# Fitting a minibinder to the aromatic and acidic face of a phage head closure protein

The site on this target, a phage head closure protein from Intestinibacter bartlettii, mixes aromatic rings with acidic side chains. The rings gain from being shielded from water, while the carboxylates are costly to bury without a polar partner. An 84-residue helical minibinder has to serve both needs on one surface.

Target sequence: MRIDEIELVKKAYKSDKIGNQIEVLEKTTVFCEVKSISRTEFYQAAQSGMKPGAAFIIYLFEYDNQDTVIYNDVEYKVIKTYKINENDIELTCERVIG

Starting binder sequence: SEEERRSRLAELREALLKAKEDEERIKLMDQIIKTASGSERKIAQRFRGFFRFLIKEGEYDLLEKIIKRFPFLADQIKEQLEKQ

Predicted complex (target, then binder):
């Protein structure tokens, strides 16, 4: 059962009261399963210069091409997505350092 | 406890995604809304993906029922309709 929560974050733009475009963050809280990165996946990511920190499995229809995940107040960047089946998608994420 | 609330919400969300009847979906949404914490805006954002799914499936009669039952969700539903 997916009992962990993450926030999916997507950039959006809205006009303020005087017509300026401002950047806003659209946040959606979703349930997930947190998956550890296997030694094989870590090794392959390192060969490609990536720094994977976690993988999250969420319901497919909750994903809307967000590029950022927040889990336990830690920010991650989505570097790969994989549709597991008709209902599930895996997000492979890299920690945002600093 | 917060863990019990989280576990209950996870169960309700899974049930909502499996439900096929309008009345069951509305009943489950009511239970999610009553169990969730946070502002109405934050609660409405929890349904964003579900509304997008309903729009994709053409479930406009259900969306109308949802707005009538839960008026605070109308803005979120309108936002998802405008993305289509």
């Amino acid at each position: 059962m997916r009992i962990d929560e993450i926030e999916l974050v997507k950039k959006a733009y809205k006009s303020d009261k005087i017509g300026n475009q401002i950047e806003v963050l659209e946040k959606t809280t979703v349930f997930c399963e947190v998956k550890s990165i296997s030694r094989t996946e870590f090794y392959q990511a390192a060969q490609s210069g990536m720094k994977p920190g976690a993988a999250f499995i969420i319901y497919l229809f909750e994903y809307d091409n967000q590029d950022t995940v927040i889990y336990n107040d830690v920010e991650y960047k989505v570097i790969k997505t994989y549709k597991i089946n008709e209902n599930d998608i895996e997000l492979t994420c890299e920690r945002v350092i600093g | 406890s917060e863990e019990e609330r989280r576990s209950r919400l996870a169960e309700l969300r899974e049930a909502l995604l499996k439900a096929k009847e309008d009345e069951e979906r509305i009943k489950l949404m009511d239970q999610i809304i009553k169990t969730a914490s946070g502002s109405e805006r934050k609660i409405a954002q929890r349904f964003r993906g579900f509304f997008r799914f309903l729009i994709k499936e053409g479930e406009y009669d259900l969306l109308e029922k949802i707005i009538k039952r839960f008026p605070f969700l109308a803005d979120q539903i309108k936002e998802q309709l405008e993305k289509q």

Binder helix 1 lies across target M1, I3, F31, Y59 and F61. Helix 3 also reaches F61 and brings arginines to target E5, E26 and D64, while helix 5 approaches E26. Every structure and binding outcome here comes from computation, with nothing measured. Each variant is made from the best design so far and compared with it, and all substitutions are in the binder.

## F53V

Binder F53, on helix 3, rests against target F61. Replacing it with valine is predicted to impair binding. The variant has no reliably modelled position on the target, so its contacts cannot be read. Valine probably lacks the reach and broad face of the ring, and it suits a helix less well. F53 stays.

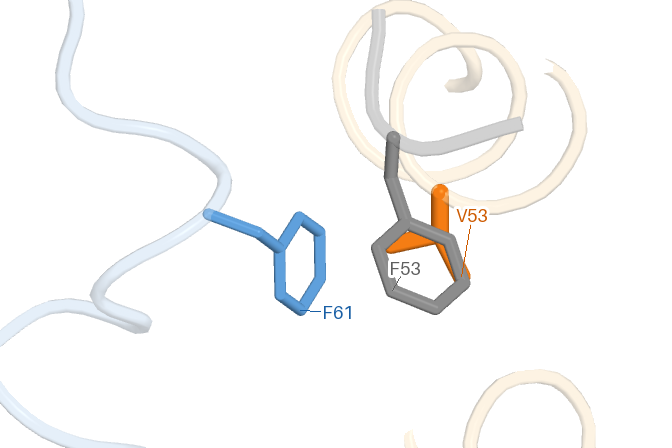
F53V beside target F61, with the old side chain in gray, the new one in orange and target residues in blue. These views use one predicted model apiece and draw its polar contacts as dashes; the text counts only contacts that most of the models share.

## L17V

On helix 1, binder L17 lies against target Y59 and F61. The predicted effect of valine here is negative, and the binder's placement becomes uncertain. The shorter side chain may fall short of the two rings even though it is still hydrophobic. Leucine is kept.

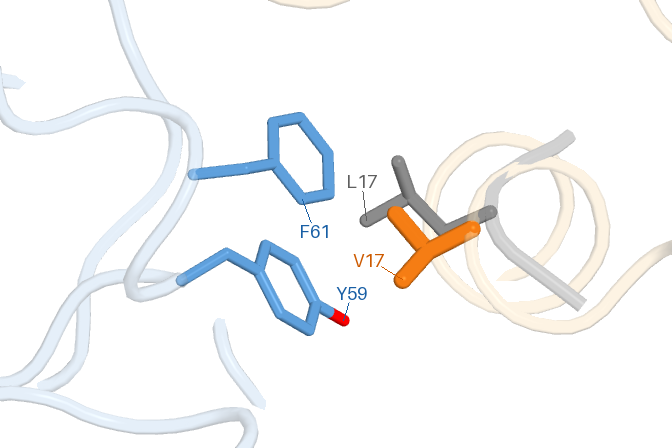
L17V with target Y59 and F61.

## E11F + R13Y

Both substitutions are on helix 1. Binder E11 touches target M1, while R13 leans on target F31 and forms a salt bridge with E62. Together they are predicted to improve binding, and both are carried forward.

F11 still meets M1, now with a nonpolar surface suited to methionine. Y13 contacts F31 and Y59 and hydrogen-bonds to E62, so it plausibly serves both the aromatic and acidic parts of the site. Neither substitution can take the credit alone. The gain comes despite the loss of binder R6's hydrogen bond to the target I3 backbone, R46's contact with T29 and R52's salt bridge with D64.

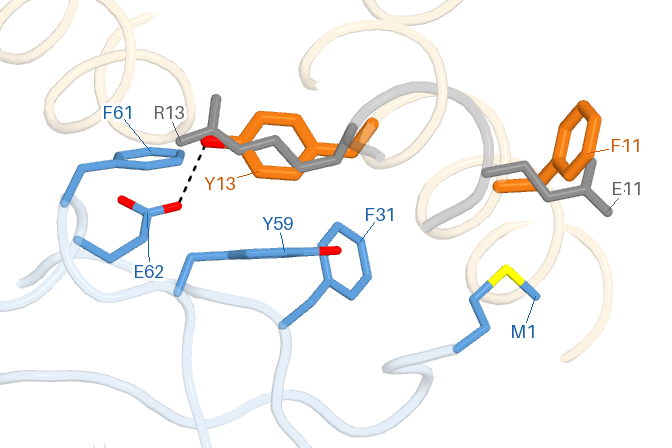
E11F + R13Y among target M1, F31, Y59, F61 and E62.

## A10R + R52H

Binder A10, on helix 1, sits against target I3 and F31. On helix 3, R52 hydrogen-bonds to the backbone of target F61 and E62 and lies along D64. This pair has a strongly negative predicted effect, and no dependable complex emerges. Arginine may be too large for alanine's space, and histidine may be too short to reach the backbone, but the two effects cannot be separated. Neither is kept.

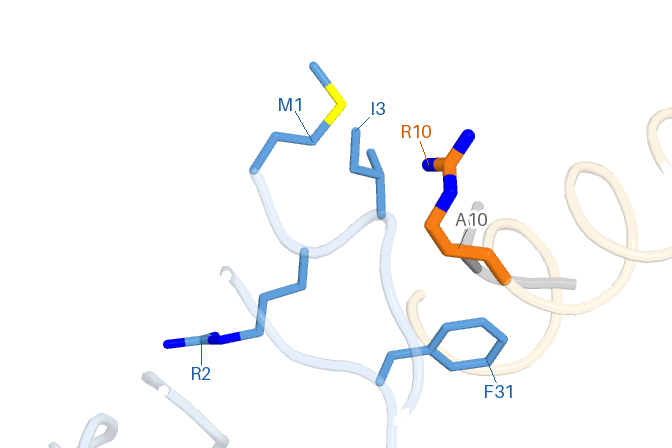
A10R near target M1, R2, I3 and F31.

## E14A

Binder E14, on helix 1, only grazes target M1 and Y59. Alanine here is predicted to improve binding and joins the best design so far.

A14 just brushes Y59. Elsewhere, binder R6 regains its hydrogen bond to the I3 backbone and R48 engages target E62 through a salt bridge and a backbone hydrogen bond, while R52 loses its bond to the E62 backbone. Removing an unpaired negative charge near an acidic target may help, as may alanine's preference for helices.

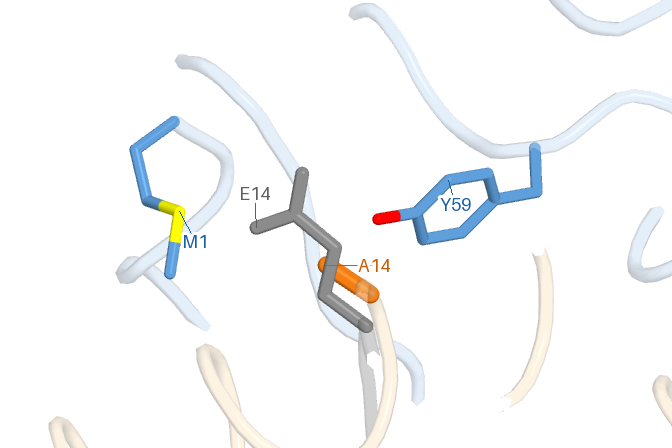
E14A with target M1 and Y59.

## A10F

This variant puts phenylalanine where binder A10 meets target I3 and F31. It is predicted to impair binding severely, and the binder cannot be placed with confidence. A ring might seem a natural partner for F31, but alanine already reaches that residue, so the extra bulk probably pushes the helix away. A10 remains.

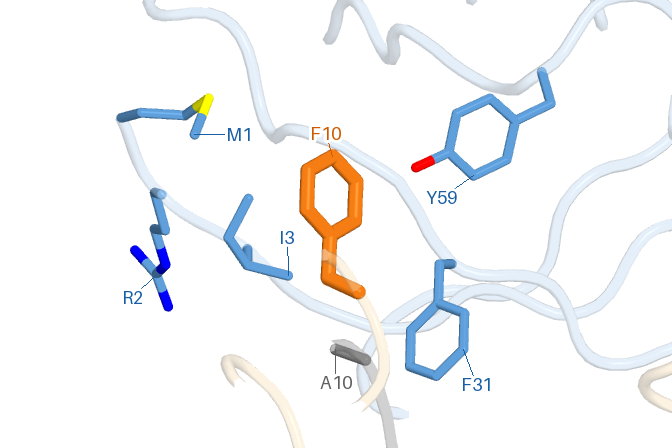
A10F among target M1, R2, I3, F31 and Y59.

## L17F + R52Q

Binder L17 contacts target Y59 and F61. At this stage R52 hydrogen-bonds to the backbone of target F61 and Y63 and makes a salt bridge with D64. The predicted effect of the pair is negative, so both are dropped.

F17 still reaches both rings, but Q52 gives up the backbone bonds and only skims D64. Binder R48 also loses its salt bridge with E62, while L9 gains contact with F31. The shorter, neutral glutamine is a likely cause, although F17 may contribute.

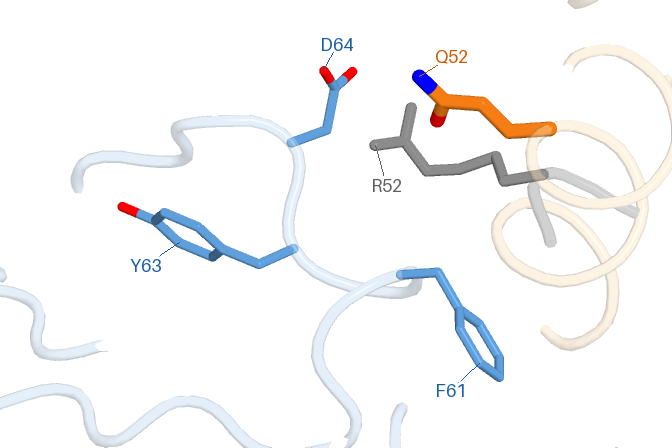
R52Q with target F61, Y63 and D64.

## R48E

Binder R48, on helix 3, hydrogen-bonds to target T28 and the E62 backbone and pairs with the E62 carboxylate. Reversing its charge has a large negative predicted effect.

E48 loses these interactions and sits near target D64, where the like charges probably repel. Binder Q45 and R52 shift their hydrogen bonds, evidently without making up the loss. The arginine is retained.

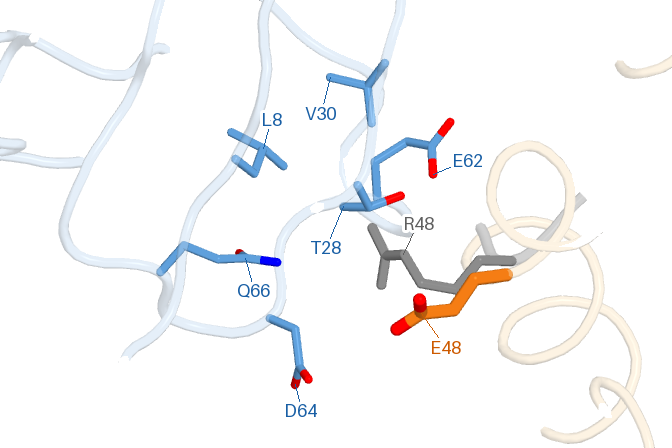
R48E with target T28, E62, D64 and nearby residues.

## G49A

Binder G49, within helix 3, hydrogen-bonds through its backbone to target E62. Adding a methyl group is predicted to impair binding greatly, leaving no trustworthy arrangement of the two proteins. Alanine usually stabilizes a helix better than glycine, but here the absence of a side chain probably lets E62 approach the backbone. Glycine stays.

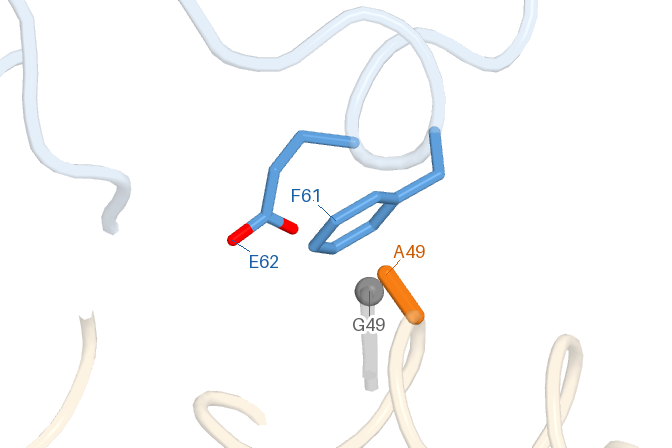
G49A beside target F61 and E62.

## R46E

Binder R46, also on helix 3, forms a salt bridge with target E5. With glutamate in its place, the predicted effect is strongly negative and the binding geometry is unresolved. An attraction has probably become a repulsion, and the substitution is discarded.

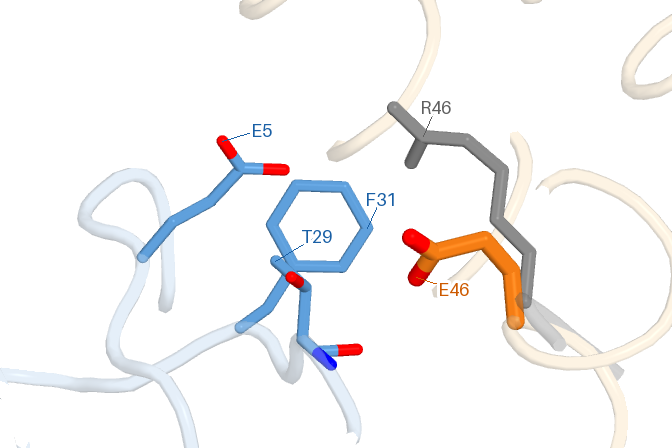
R46E, overlaid on the earlier design's pose, with target E5, T29 and F31.

## R46F

Here an uncharged ring replaces binder R46, the partner of target E5. This too is predicted to impair binding sharply, with no credible placement of the binder. Repulsion alone therefore cannot explain both variants at this position. Arginine's positive charge, its flexible reach or both seem to matter, and it is kept.

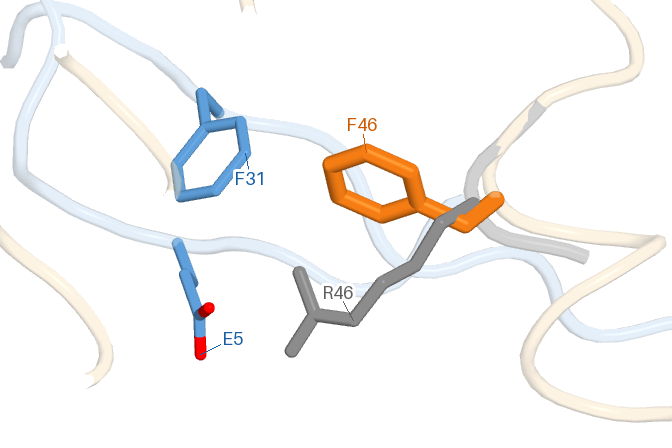
R46F with target E5 and F31.

## R52P + F53V

Binder R52 bonds to the backbone of target F61 and Y63 and pairs with D64, while neighboring F53 contacts the F61 ring. The predicted effect of replacing both is very negative, and the modelled complex is unreliable.

Proline lacks arginine's hydrogen-bond donors and tends to disrupt helices. F53V was already unfavorable alone in the starting design, so both substitutions may contribute. Neither is carried forward.

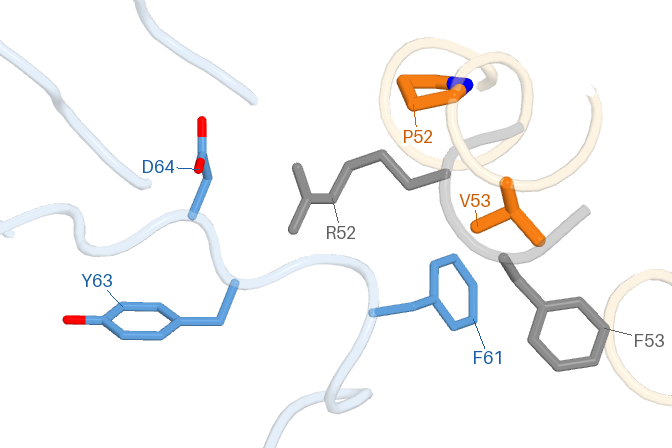
R52P + F53V with target F61, Y63 and D64.

## L9V

In the best design so far, binder L9 on helix 1 makes only marginal contact with target F31. Valine is predicted to improve binding and is adopted.

Although smaller, V9 sits properly against F31. Its compact shape may fit the ring better or let the helix settle closer. The same substitution was unfavorable at position 17, which shows how much the local space matters.

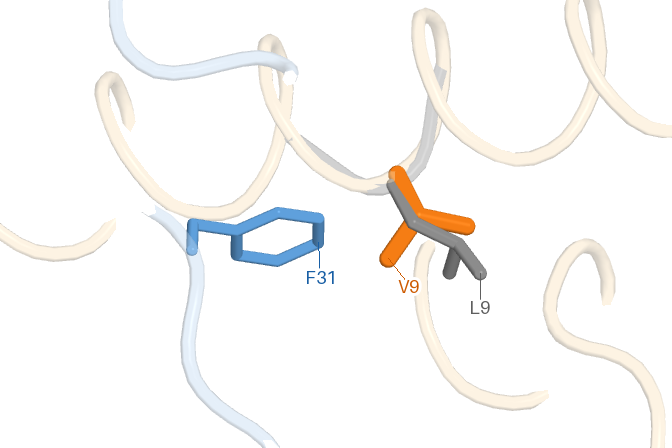
L9V beside target F31.

## A10H

Histidine now replaces binder A10 against target I3 and F31. It is predicted to impair binding heavily, and no well-defined complex results. Polar and nonpolar rings have both fared badly here, as did the variant containing arginine, which points to size as the shared problem. Alanine is retained.

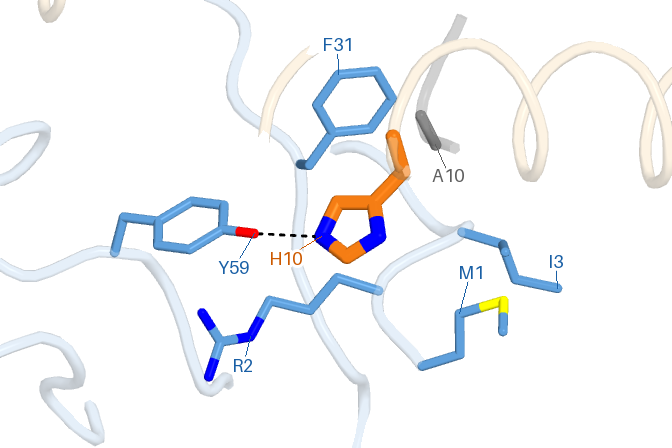
A10H among target M1, R2, I3, F31 and Y59.

## G38A

Binder G38 lies in a loop and has no consistent contact with the target. The predicted effect of alanine is positive, and this becomes the best design so far.

A38 makes no lasting contact either. Elsewhere, binder Y13 reaches target F61, K42 forms a salt bridge with E7, and Q45 trades contact with T28 for a hydrogen bond between its backbone and that of T29. R48 lets go of E62. A stiffer loop might reposition helix 3, but the contacts at position 38 do not explain the gain.

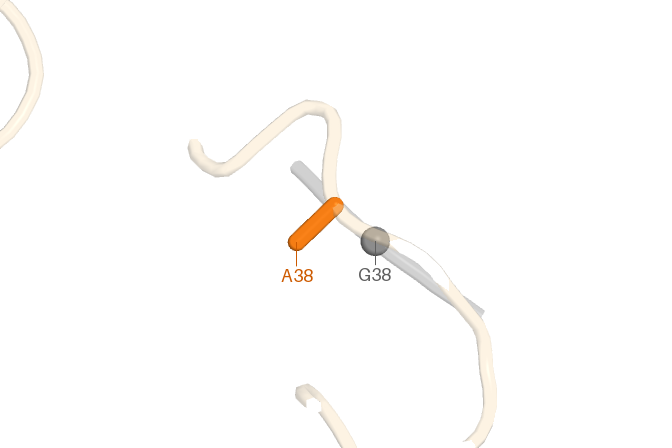
G38A, with no target residue close enough to be drawn.

## E79Y

Binder E79, on helix 5, sits near the like charge of target E26. Substituting tyrosine is predicted to impair binding.

Y79 does hydrogen-bond to E26, but binder R48 loses its salt bridge with E26 and its hydrogen bond to T28. The ring may displace a more valuable interaction than the one it supplies. E79 stays.

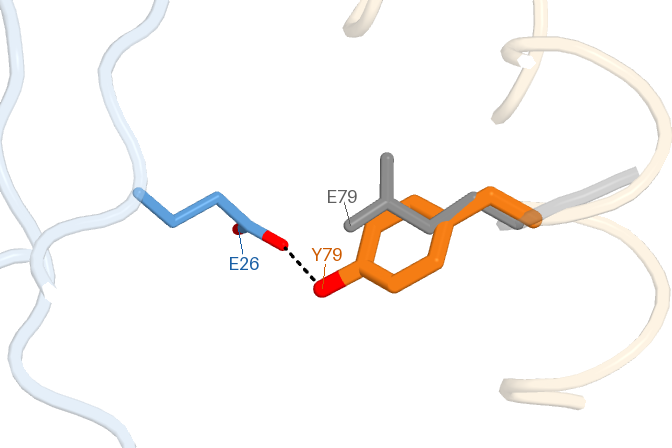
E79Y with target E26.

## The resulting design

The overall best carries L9V + E11F + R13Y + E14A + G38A. It is predicted to bind far better than the starting design, and its interface is modelled with confidence.

Final binder sequence: SEEERRSRVAFLYAALLKAKEDEERIKLMDQIIKTASASERKIAQRFRGFFRFLIKEGEYDLLEKIIKRFPFLADQIKEQLEKQ

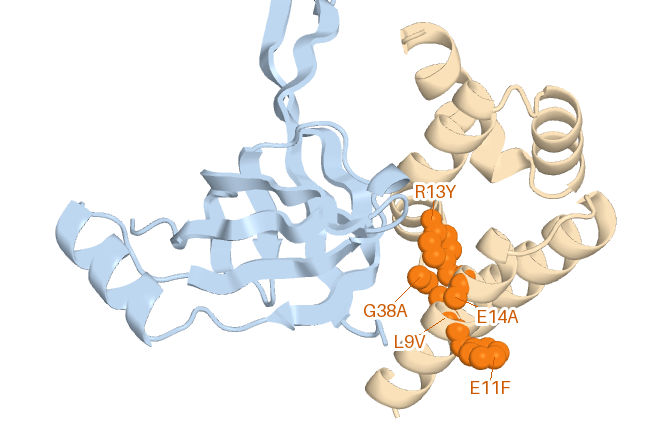
The whole final complex, with the target in pale blue, the binder in pale orange and side chains that differ from the start as orange spheres.

## What this target wants from a binder

The predictions favor closely fitted hydrophobic cover for target F31, Y59 and F61. Binder V9 and A10 lie against F31, L17 spans Y59 and F61, and F53 meets F61. Y13, which reaches these rings and hydrogen-bonds to target E62, is favored together with F11 against M1. Size matters in both directions: position 10 appears to need a small side chain and position 49 none, while valine seems too short at 17 and 53.

Around the rings, the predictions favor long, positively charged side chains. In the final model, binder R48 pairs with target E26 and bonds to T28, and R52 holds the F61 and E62 backbone beside D64. K42 pairs with E7 and K83 with E26, though neither lysine was varied. R46 ends up against F31 after earlier pairing with E5, and neither replacement was tolerated. The evidence for R52 is less direct, since it only changed alongside other residues.

Alanine is favored at peripheral position 14 and loop position 38. The predictions argue against acids at 46 and 48, bulk where the helices approach the target closely, and relieving a local repulsion at the expense of a neighbor's salt bridge.